Interviewer: One residue catches the eye on this target, an anti-sigma factor antagonist from Candidatus Schekmanbacteria: a phenylalanine in a loop, with serines close behind it and a helix starting there. The binder is a nanobody, and both chains are numbered sequentially from their first residue.
Target sequence: MEELNKIKKSKQGIFSIVSVSDAIVEDVASEFQKAVSESLERGEVKIILDLTSVPFISSKGLEILLEMHKESQKKGGGIKIASPSEICVDIFYATHLANSLEIYSDIESARRSFL
Starting nanobody: QVQLVESGGGLVQAGGSLRLSCAASGRTSRIVSLGWFRQAPGKERDIVAAIALRTGYIYYADSVKGRFTISRDNAKNTVYLQMNSLKPEDTAVYYCNAQIPRRDTLGADDSWGQGTQVTVSS

This is the structural model for those sequences.
Amino acid sequence: MEELNKIKKSKQGIFSIVSVSDAIVEDVASEFQKAVSESLERGEVKIILDLTSVPFISSKGLEILLEMHKESQKKGGGIKIASPSEICVDIFYATHLANSLEIYSDIESARRSFL
Amino acid sequence: QVQLVESGGGLVQAGGSLRLSCAASGRTSRIVSLGWFRQAPGKERDIVAAIALRTGYIYYADSVKGRFTISRDNAKNTVYLQMNSLKPEDTAVYYCNAQIPRRDTLGADDSWGQGTQVTVSS
Repeated sequence: MEELNKIKKSKQGIFSIVSVSDAIVEDVASEFQKAVSESLERGEVKIILDLTSVPFISSKGLEILLEMHKESQKKGGGIKIASPSEICVDIFYATHLANSLEIYSDIESARRSFL
Repeated sequence: QVQLVESGGGLVQAGGSLRLSCAASGRTSRIVSLGWFRQAPGKERDIVAAIALRTGYIYYADSVKGRFTISRDNAKNTVYLQMNSLKPEDTAVYYCNAQIPRRDTLGADDSWGQGTQVTVSS
């Protein structure tokens, strides 16, 4: 059986970095939702989503990302996007998520934007 | 309001080739991306290849790079997956996917085809 945990979390100061290592579709999107919800339960509301290794995000993945962003904002934080692939950037712009989400070229830039 | 119909699956010997087709119909002018996914029994549905239609950027899964080629025919709203040097581990149901932006809110909806079986025998 393949490993199902495609999500890695780390904490860097007041920020939670959530890294995904596969396309954000159905099951991976559910793992992402769980990971962010757990961070929010612990009061870790400033989240950087590291998309370095994410080749694609499905419509379900976009829905969950928006939901989690809104939940984080309600708690005083938000989700910022770091290092998206060219395909993911196109998807964010074409679906208008780029109007609601801050997108940065790397984790450091996203981290600095919270400061 | 986009319908996707896959074709071209079948049984092939290892080392062989197949070409899958996915014809899109309906309100196809709004499609953001077209792609191929596959699902083997007991496995998650995994991305194989995708094209972002605005820019033409293409993604291939590492497991298929150099063996599979995704392409499109804009005149027919059709995307193809040429599968060469097939291996038994390529055995799966292959699904075509389209992302369509929502009209009045953020995000998109997925449209999926019914799937076409590819079986690679050793």
What does the starting design do with that phenylalanine?

Designer: That is target F56. Structures and outcomes alike are computed here, so every statement about binding rests on prediction, not measurement. In the starting model, F56 is covered by the binder's framework residues F37 and I47, by A50 in CDR2 and by Q99 in CDR3. Beside it, target helix residues E86 and D90 face CDR2, where R54 forms a salt bridge with D90 and T55 hydrogen-bonds to it. CDR3 covers the rest: R102 pairs with target E63, L106 sits against L66 and H96, the G107 backbone bonds to the T95 backbone, and D109 and D110 meet S59.

Interviewer: The first step changes CDR3 twice, with P101D and G107L. How does it fare?

Designer: The predicted effect is neutral, so the working design stays as it was. P101 makes only slight contact with target A94, and D101 does little more, grazing A94, T95 and H96. G107 gives up its backbone pairing with T95, and L107 lies against E63 instead. Q99 gains a hydrogen bond to S59, but the R102 salt bridge with E63 disappears, as do the V32 contact with I91 and the L106 contact with H96. A greasy leucine beside an acid is probably a poor trade for a charge pair, though the two mutations can't be separated.

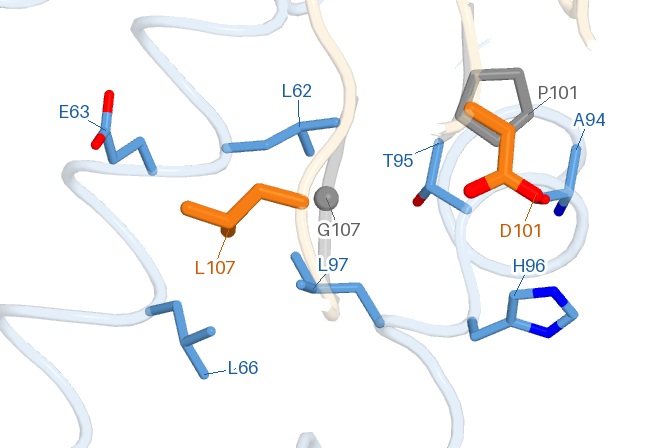
Gray shows the old side chains, orange the new ones of P101D and G107L, and blue the target residues, including E63, A94, T95 and H96. These views use one predicted model apiece and draw its polar contacts as dashes; only those that persist from model to model count as bonds in the text.

Interviewer: Next, Y57W in CDR2 comes together with L106K in CDR3. What is the result?

Designer: Neutral again in the prediction, and the working design is kept. Y57 rests on target E86 and D90, while W57 shifts to E86 and I87. K106 keeps L106's contacts with L66 and H96 and adds S100, including a hydrogen bond. Elsewhere, F37 leaves F56, A52 leaves D90, and the D110 backbone loses its bond to S59. Lysine's polar end plausibly suits S100, but those losses may offset the gain.

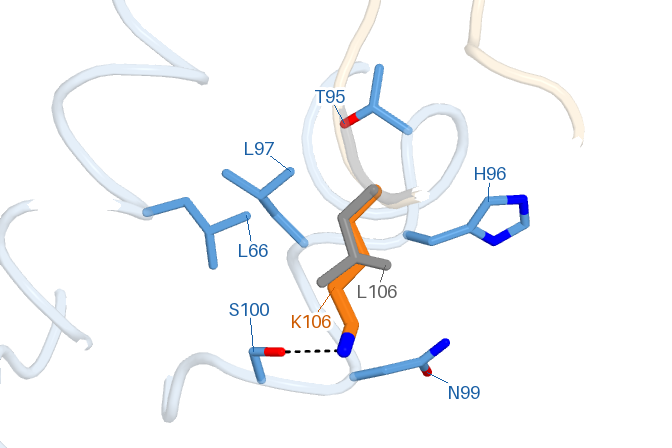
L106K is shown near target residues L66, H96 and S100.

Interviewer: The following step makes CDR2 smaller, with A50G and Y57S. Does the interface tolerate that?

Designer: It seems to: the predicted effect is neutral, with no change to the working design. A50 packs against F56, whereas G50 has no lasting target contact. S57 swaps the tyrosine's contacts with E86 and D90 for a hydrogen bond to E86 and packing on I87. F37 also leaves F56, and the backbones of D109 and D110 lose their bonds to S59. Serine is small but polar, so its bond to E86 may make up for some of the lost surface.

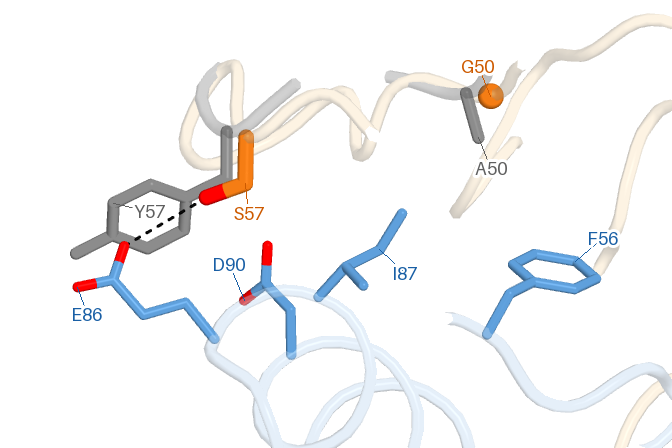
A50G and Y57S are shown with target residues F56, E86, I87 and D90.

Interviewer: Now a single mutation at that CDR2 position, Y57F. What does removing just the hydroxyl do?

Designer: The predicted effect is neutral, and the working design stands. Y57 touches E86 and D90, while F57 packs on I87 instead. Without its hydroxyl, the ring is purely nonpolar, which probably fits I87 better than the two acids. As this mutation is alone, it suggests the tyrosine hydroxyl is not essential here.

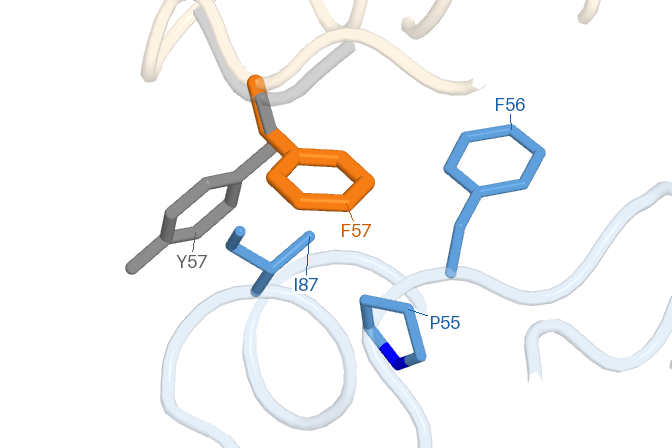
Y57F is shown with the old binder laid onto the new pose, near target residues P55, F56 and I87.

Interviewer: S33Y in CDR1 and G107I in CDR3 are tried together. Where does that lead?

Designer: To another neutral prediction, and the working design is unchanged. S33 only grazes F56, but Y33 packs on F56 and I91. I107 replaces the backbone pairing with T95 by packing on L62, L66, T95 and L97. In exchange, R102 loses its salt bridge with E63 and L106 loses L66. The added nonpolar surface may simply be paying for the lost charge pair and backbone bond.

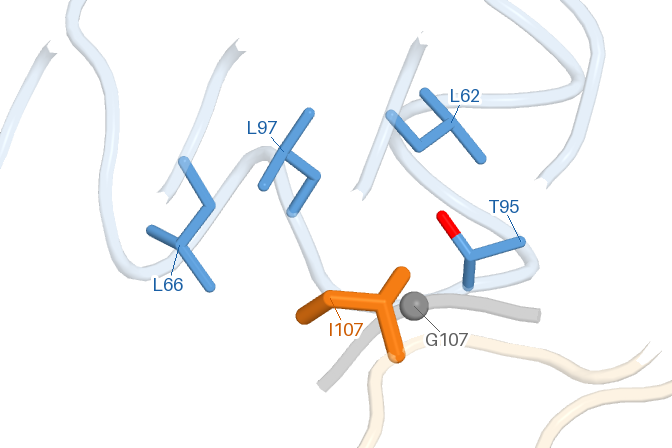
G107I is shown among target residues L62, L66, T95 and L97.

Interviewer: Position 107 changes again, this time G107V, alongside Q99Y. What do the predictions say?

Designer: The predicted effect is strongly negative, and the working design is retained. Q99 packs on F56 and I91 and its side chain hydrogen-bonds to the I57 backbone. For the variant, the model does not settle on a trustworthy binding arrangement, so neither Y99 nor V107 has contacts worth interpreting. A bulky ring at 99 may be hard to fit, especially as other branched or larger residues at 107 were neutral in company. Still, nothing here isolates the cause.

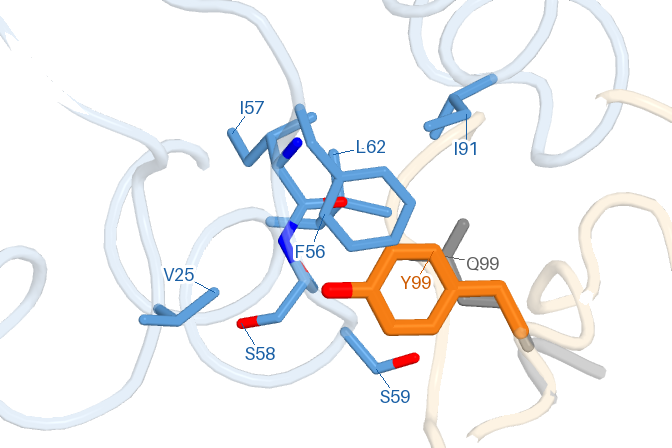
Q99Y is shown with the variant laid onto the earlier design's pose, near target residues F56, I57 and I91.

Interviewer: Back to CDR2 for Y57L on its own. How does it compare?

Designer: The predicted effect is positive, and Y57L is carried forward in the working design. Y57's contacts with E86 and D90 become L57 contacts with E86 and I87. Around it, S33 and Y59 now pack on F56 and I47 on V25, while F37 leaves F56, A52 leaves D90, and the D109 backbone loses its bond to S59. Leucine's nonpolar side chain plausibly suits I87. That alone does not explain why it outdoes phenylalanine, which also reaches I87, and the contacts don't settle the matter.

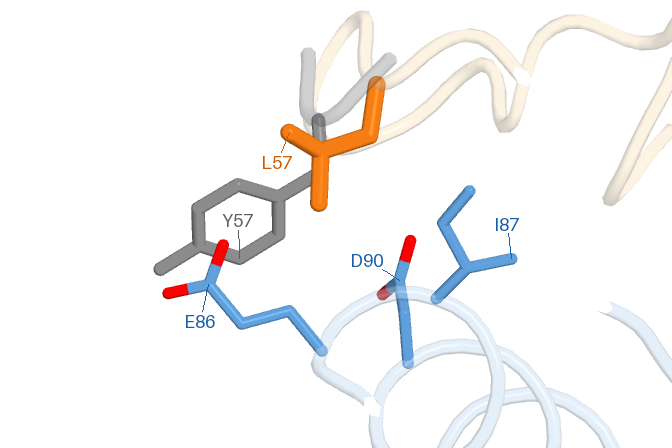
Y57L is shown beside target residues E86, I87 and D90.

Interviewer: With L57 in place, the next mutation is D109L, toward the end of CDR3. Is the acid needed?

Designer: Apparently not, since the predicted effect is neutral; the working design does not change. D109 now makes only light contact with S59. In the variant, the L109 backbone hydrogen-bonds to S59 and A108 packs there too, but P101 loses T95. The new bond comes from the backbone, so the leucine side chain itself probably adds little.

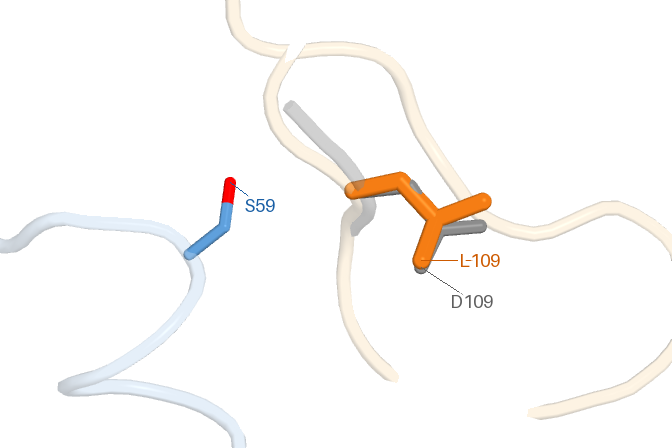
D109L is shown next to target residue S59.

Interviewer: And D109M, a longer and more flexible side chain at the same place?

Designer: Neutral once more by prediction, with the working design left alone. M109 grazes S59 much as D109 does. A108 gains packing on S59, and P101 again loses T95. A side chain with so little target contact probably has little influence, whether charged or nonpolar.

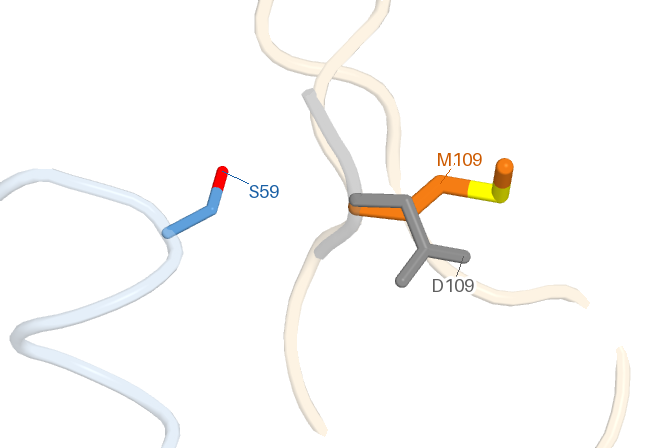
D109M is shown next to target residue S59.

Interviewer: Then P101Q and D110W arrive as a pair in CDR3. What happens?

Designer: The predicted effect is strongly negative, so neither is kept. On paper the contacts look richer. P101 packs on T95, while Q101 hydrogen-bonds to H96 and to the A94 backbone and packs on H96. W110 keeps D110's hydrogen bond to S59 and adds packing on S58 and S59. Q99 also gains contact with S58 and a bond to the S59 backbone. These contacts do not explain the drop. Exchanging a small acid for a large aromatic ring might strain the loop, but that is a guess, and the pair leaves the cause open.

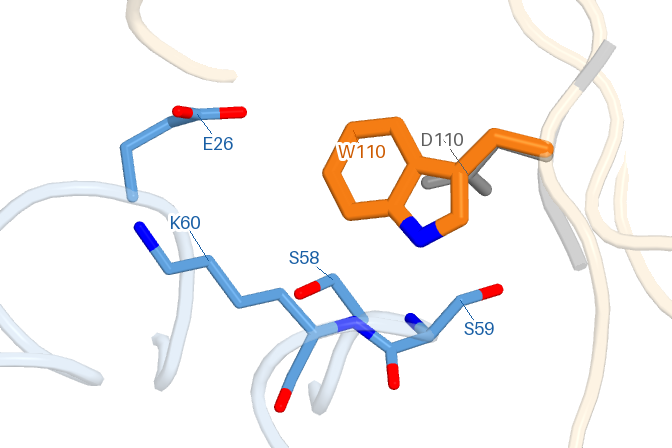
D110W is shown near target residues E26, S58, S59 and K60.

Interviewer: Another CDR3 pair follows, R102H with A108L. Does it help?

Designer: No, the predicted effect is negative, and the working design stays. R102 here only skims E63 and H96, and H102 has no steady target contact. L108 packs more fully than A108 on S59, L62 and T95. Meanwhile S33 loses F56, Q99 loses its bond to the I57 backbone, and P101 loses T95. Histidine usually carries less positive charge than arginine, so it may serve E63 less well, though A108L could equally be at fault.

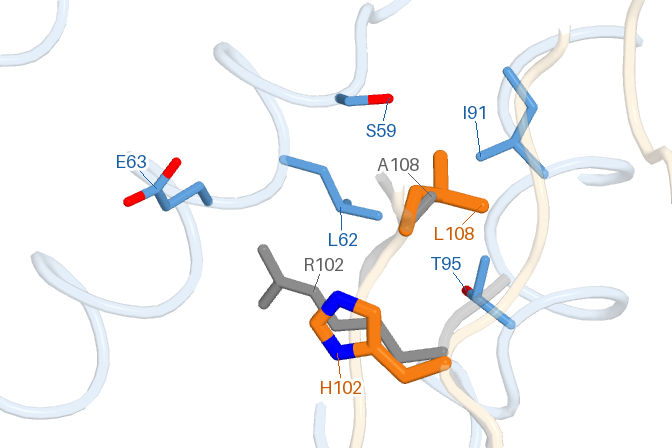
R102H and A108L are shown near target residues S59, L62, E63 and T95.

Interviewer: Y59D is a single mutation at the edge of CDR2. What does it do?

Designer: Its predicted effect is strongly negative, and the tyrosine remains. Y59 packs on A23, P55 and F56. With D59, the model gives no reliable placement of the binder, so the new contacts can't be read. The likely reason is plain: a short, charged side chain is a poor stand-in for an aromatic ring on a largely nonpolar patch.

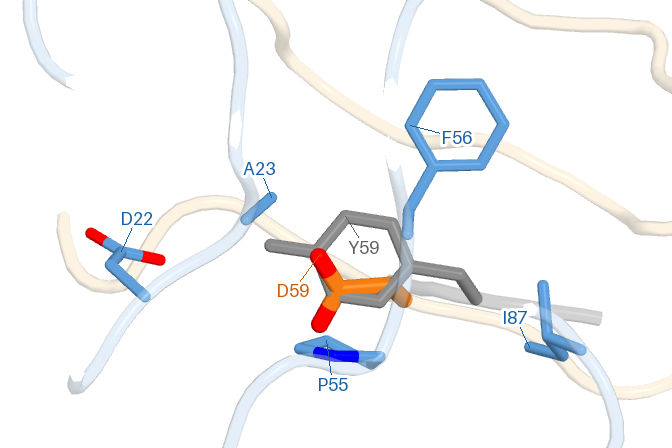
Y59D is shown near target residues A23, P55 and F56.

Interviewer: Q99M now changes the CDR3 residue near F56, with no partner. How is it predicted to do?

Designer: The effect is positive, and M99 joins the working design. Q99 hydrogen-bonds to the I57 backbone through its side chain, while M99 packs on S58 and I91 instead. S33 loses F56 in the process. Methionine's nonpolar side chain is likely a better match for I91 than a polar glutamine, enough to outweigh the lost bond.

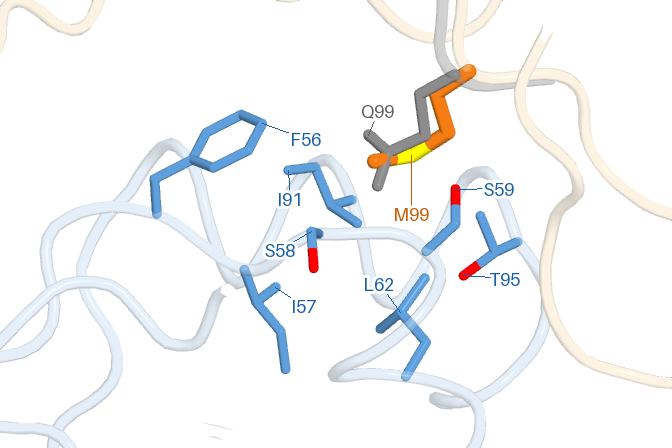
Q99M is shown among target residues I57, S58 and I91.

Interviewer: P101R and L106N are then introduced together. What is the verdict?

Designer: The predicted effect is positive, and both enter the working design. P101 packs on T95, while R101 lies against H96. L106 touches L66 and H96, while N106 keeps H96 and hydrogen-bonds to S100. V32 gains T95 and M99 gains L62, although E44 comes near E26, an unfavorable meeting of like charges. A polar asparagine plausibly suits S100, but the credit belongs to the pair until the mutations are tested apart.

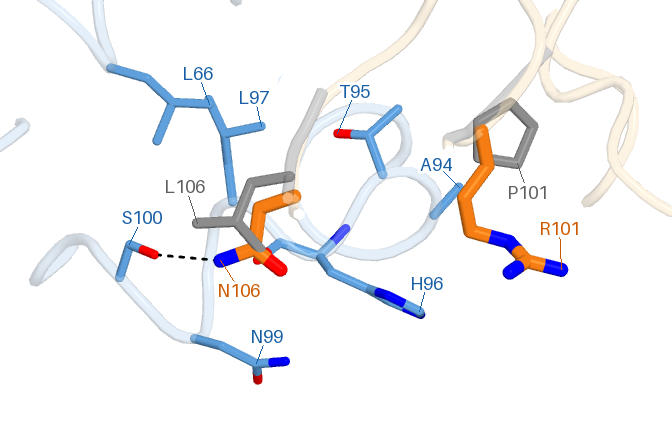
P101R and L106N are shown near target residues L66, T95, H96 and S100.

Interviewer: A108P is next, again in CDR3. Does stiffening the loop matter?

Designer: The predicted effect is neutral, and A108 stays. It only brushes S59, L62 and T95, while P108 packs on S59, L62 and E63. M99 also gains T95, and E44 moves clear of E26. Proline's larger nonpolar surface may explain the fuller packing, but not why it brings no overall gain.

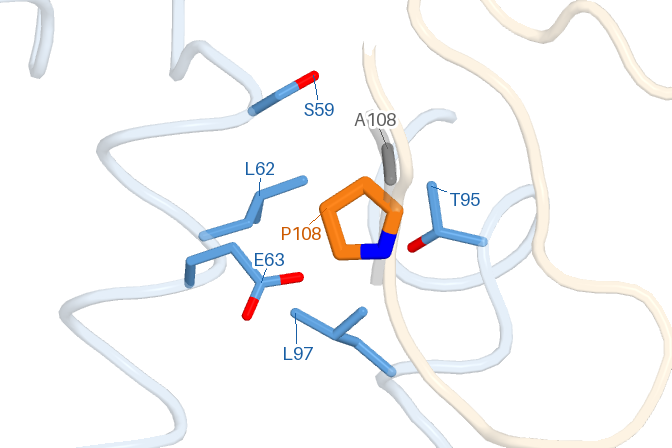
A108P is shown near target residues S59, L62, E63 and T95.

Interviewer: Position 59 returns with Y59R. Is a positive charge acceptable there?

Designer: The predicted effect is negative, so the tyrosine is kept. Y59's packing on A23, P55 and F56 gives way to R59 contacts with P55 and I87. I47 loses V25, R54 loses its packing on D90, and N106 loses its bond to S100. Arginine is long enough to reach the surface, but it probably can't replace an aromatic ring against F56.

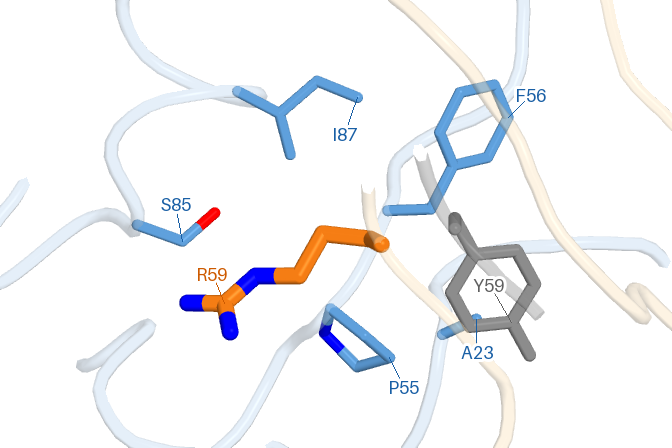
Y59R is shown near target residues A23, P55, F56 and I87.

Interviewer: And D109S, one more change at the residue beside S59?

Designer: A neutral predicted effect, with D109 retained. Both the aspartate and the serine make only glancing contact with S59. Losing the charge seems to matter little, in keeping with a side chain that hardly engages the target.

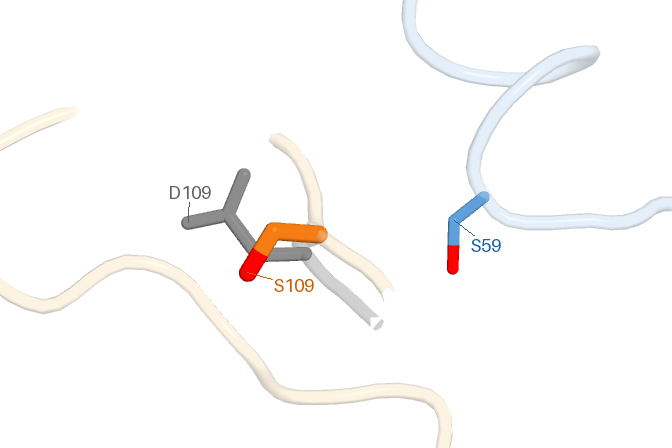
D109S is shown next to target residue S59.

Interviewer: So which design comes out on top, and what has it gained?

Designer: It is the working design carrying Y57L, Q99M, P101R and L106N, and its predicted improvement over the start is large.
Final nanobody: QVQLVESGGGLVQAGGSLRLSCAASGRTSRIVSLGWFRQAPGKERDIVAAIALRTGLIYYADSVKGRFTISRDNAKNTVYLQMNSLKPEDTAVYYCNAMIRRRDTNGADDSWGQGTQVTVSS
In its confident model, M99 packs on S58, L62 and I91, L57 on E86 and I87, and Y59 on A23, P55 and F56. R54 and T55 hold D90, and R102 pairs with E63.

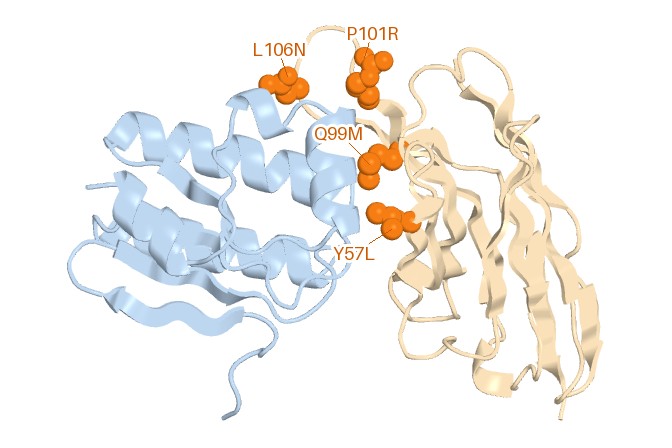
The whole final complex has the target in pale blue and the binder in pale orange, with side chains that differ from the start as orange spheres.

Interviewer: What, then, does this target want from a binder?

Designer: The predictions favor nonpolar side chains where the target is nonpolar. At 59, they favor tyrosine over F56 and its neighbors; aspartate and arginine both do worse there alone. At 57, beside I87, leucine is preferred. Phenylalanine alone is neutral, as are tryptophan and serine in paired steps. At 99, methionine beats glutamine, while tyrosine is suspect only because it appears in a failed pair.

Around H96 and S100, the predictions favor R101 with N106, but only as a pair. Near the acids, positive or hydrogen-bonding side chains make chemical sense: R54 and T55 at D90, and R102 at E63. R54 and T55 are never varied, and R102H is tested only alongside A108L, so their individual worth remains open.

G107 is worth keeping for its backbone bond to T95, though leucine and isoleucine there are neutral in company. Position 109 tolerates leucine, methionine and serine, so it offers little leverage. What to avoid most clearly is replacing Y59 with a charged residue. More tentatively, D110W and Q99Y call for caution, since each occurs in a strongly negative pair. Finally, extra contacts are no guarantee: the pair with W110 gains several and still fares far worse in the predictions.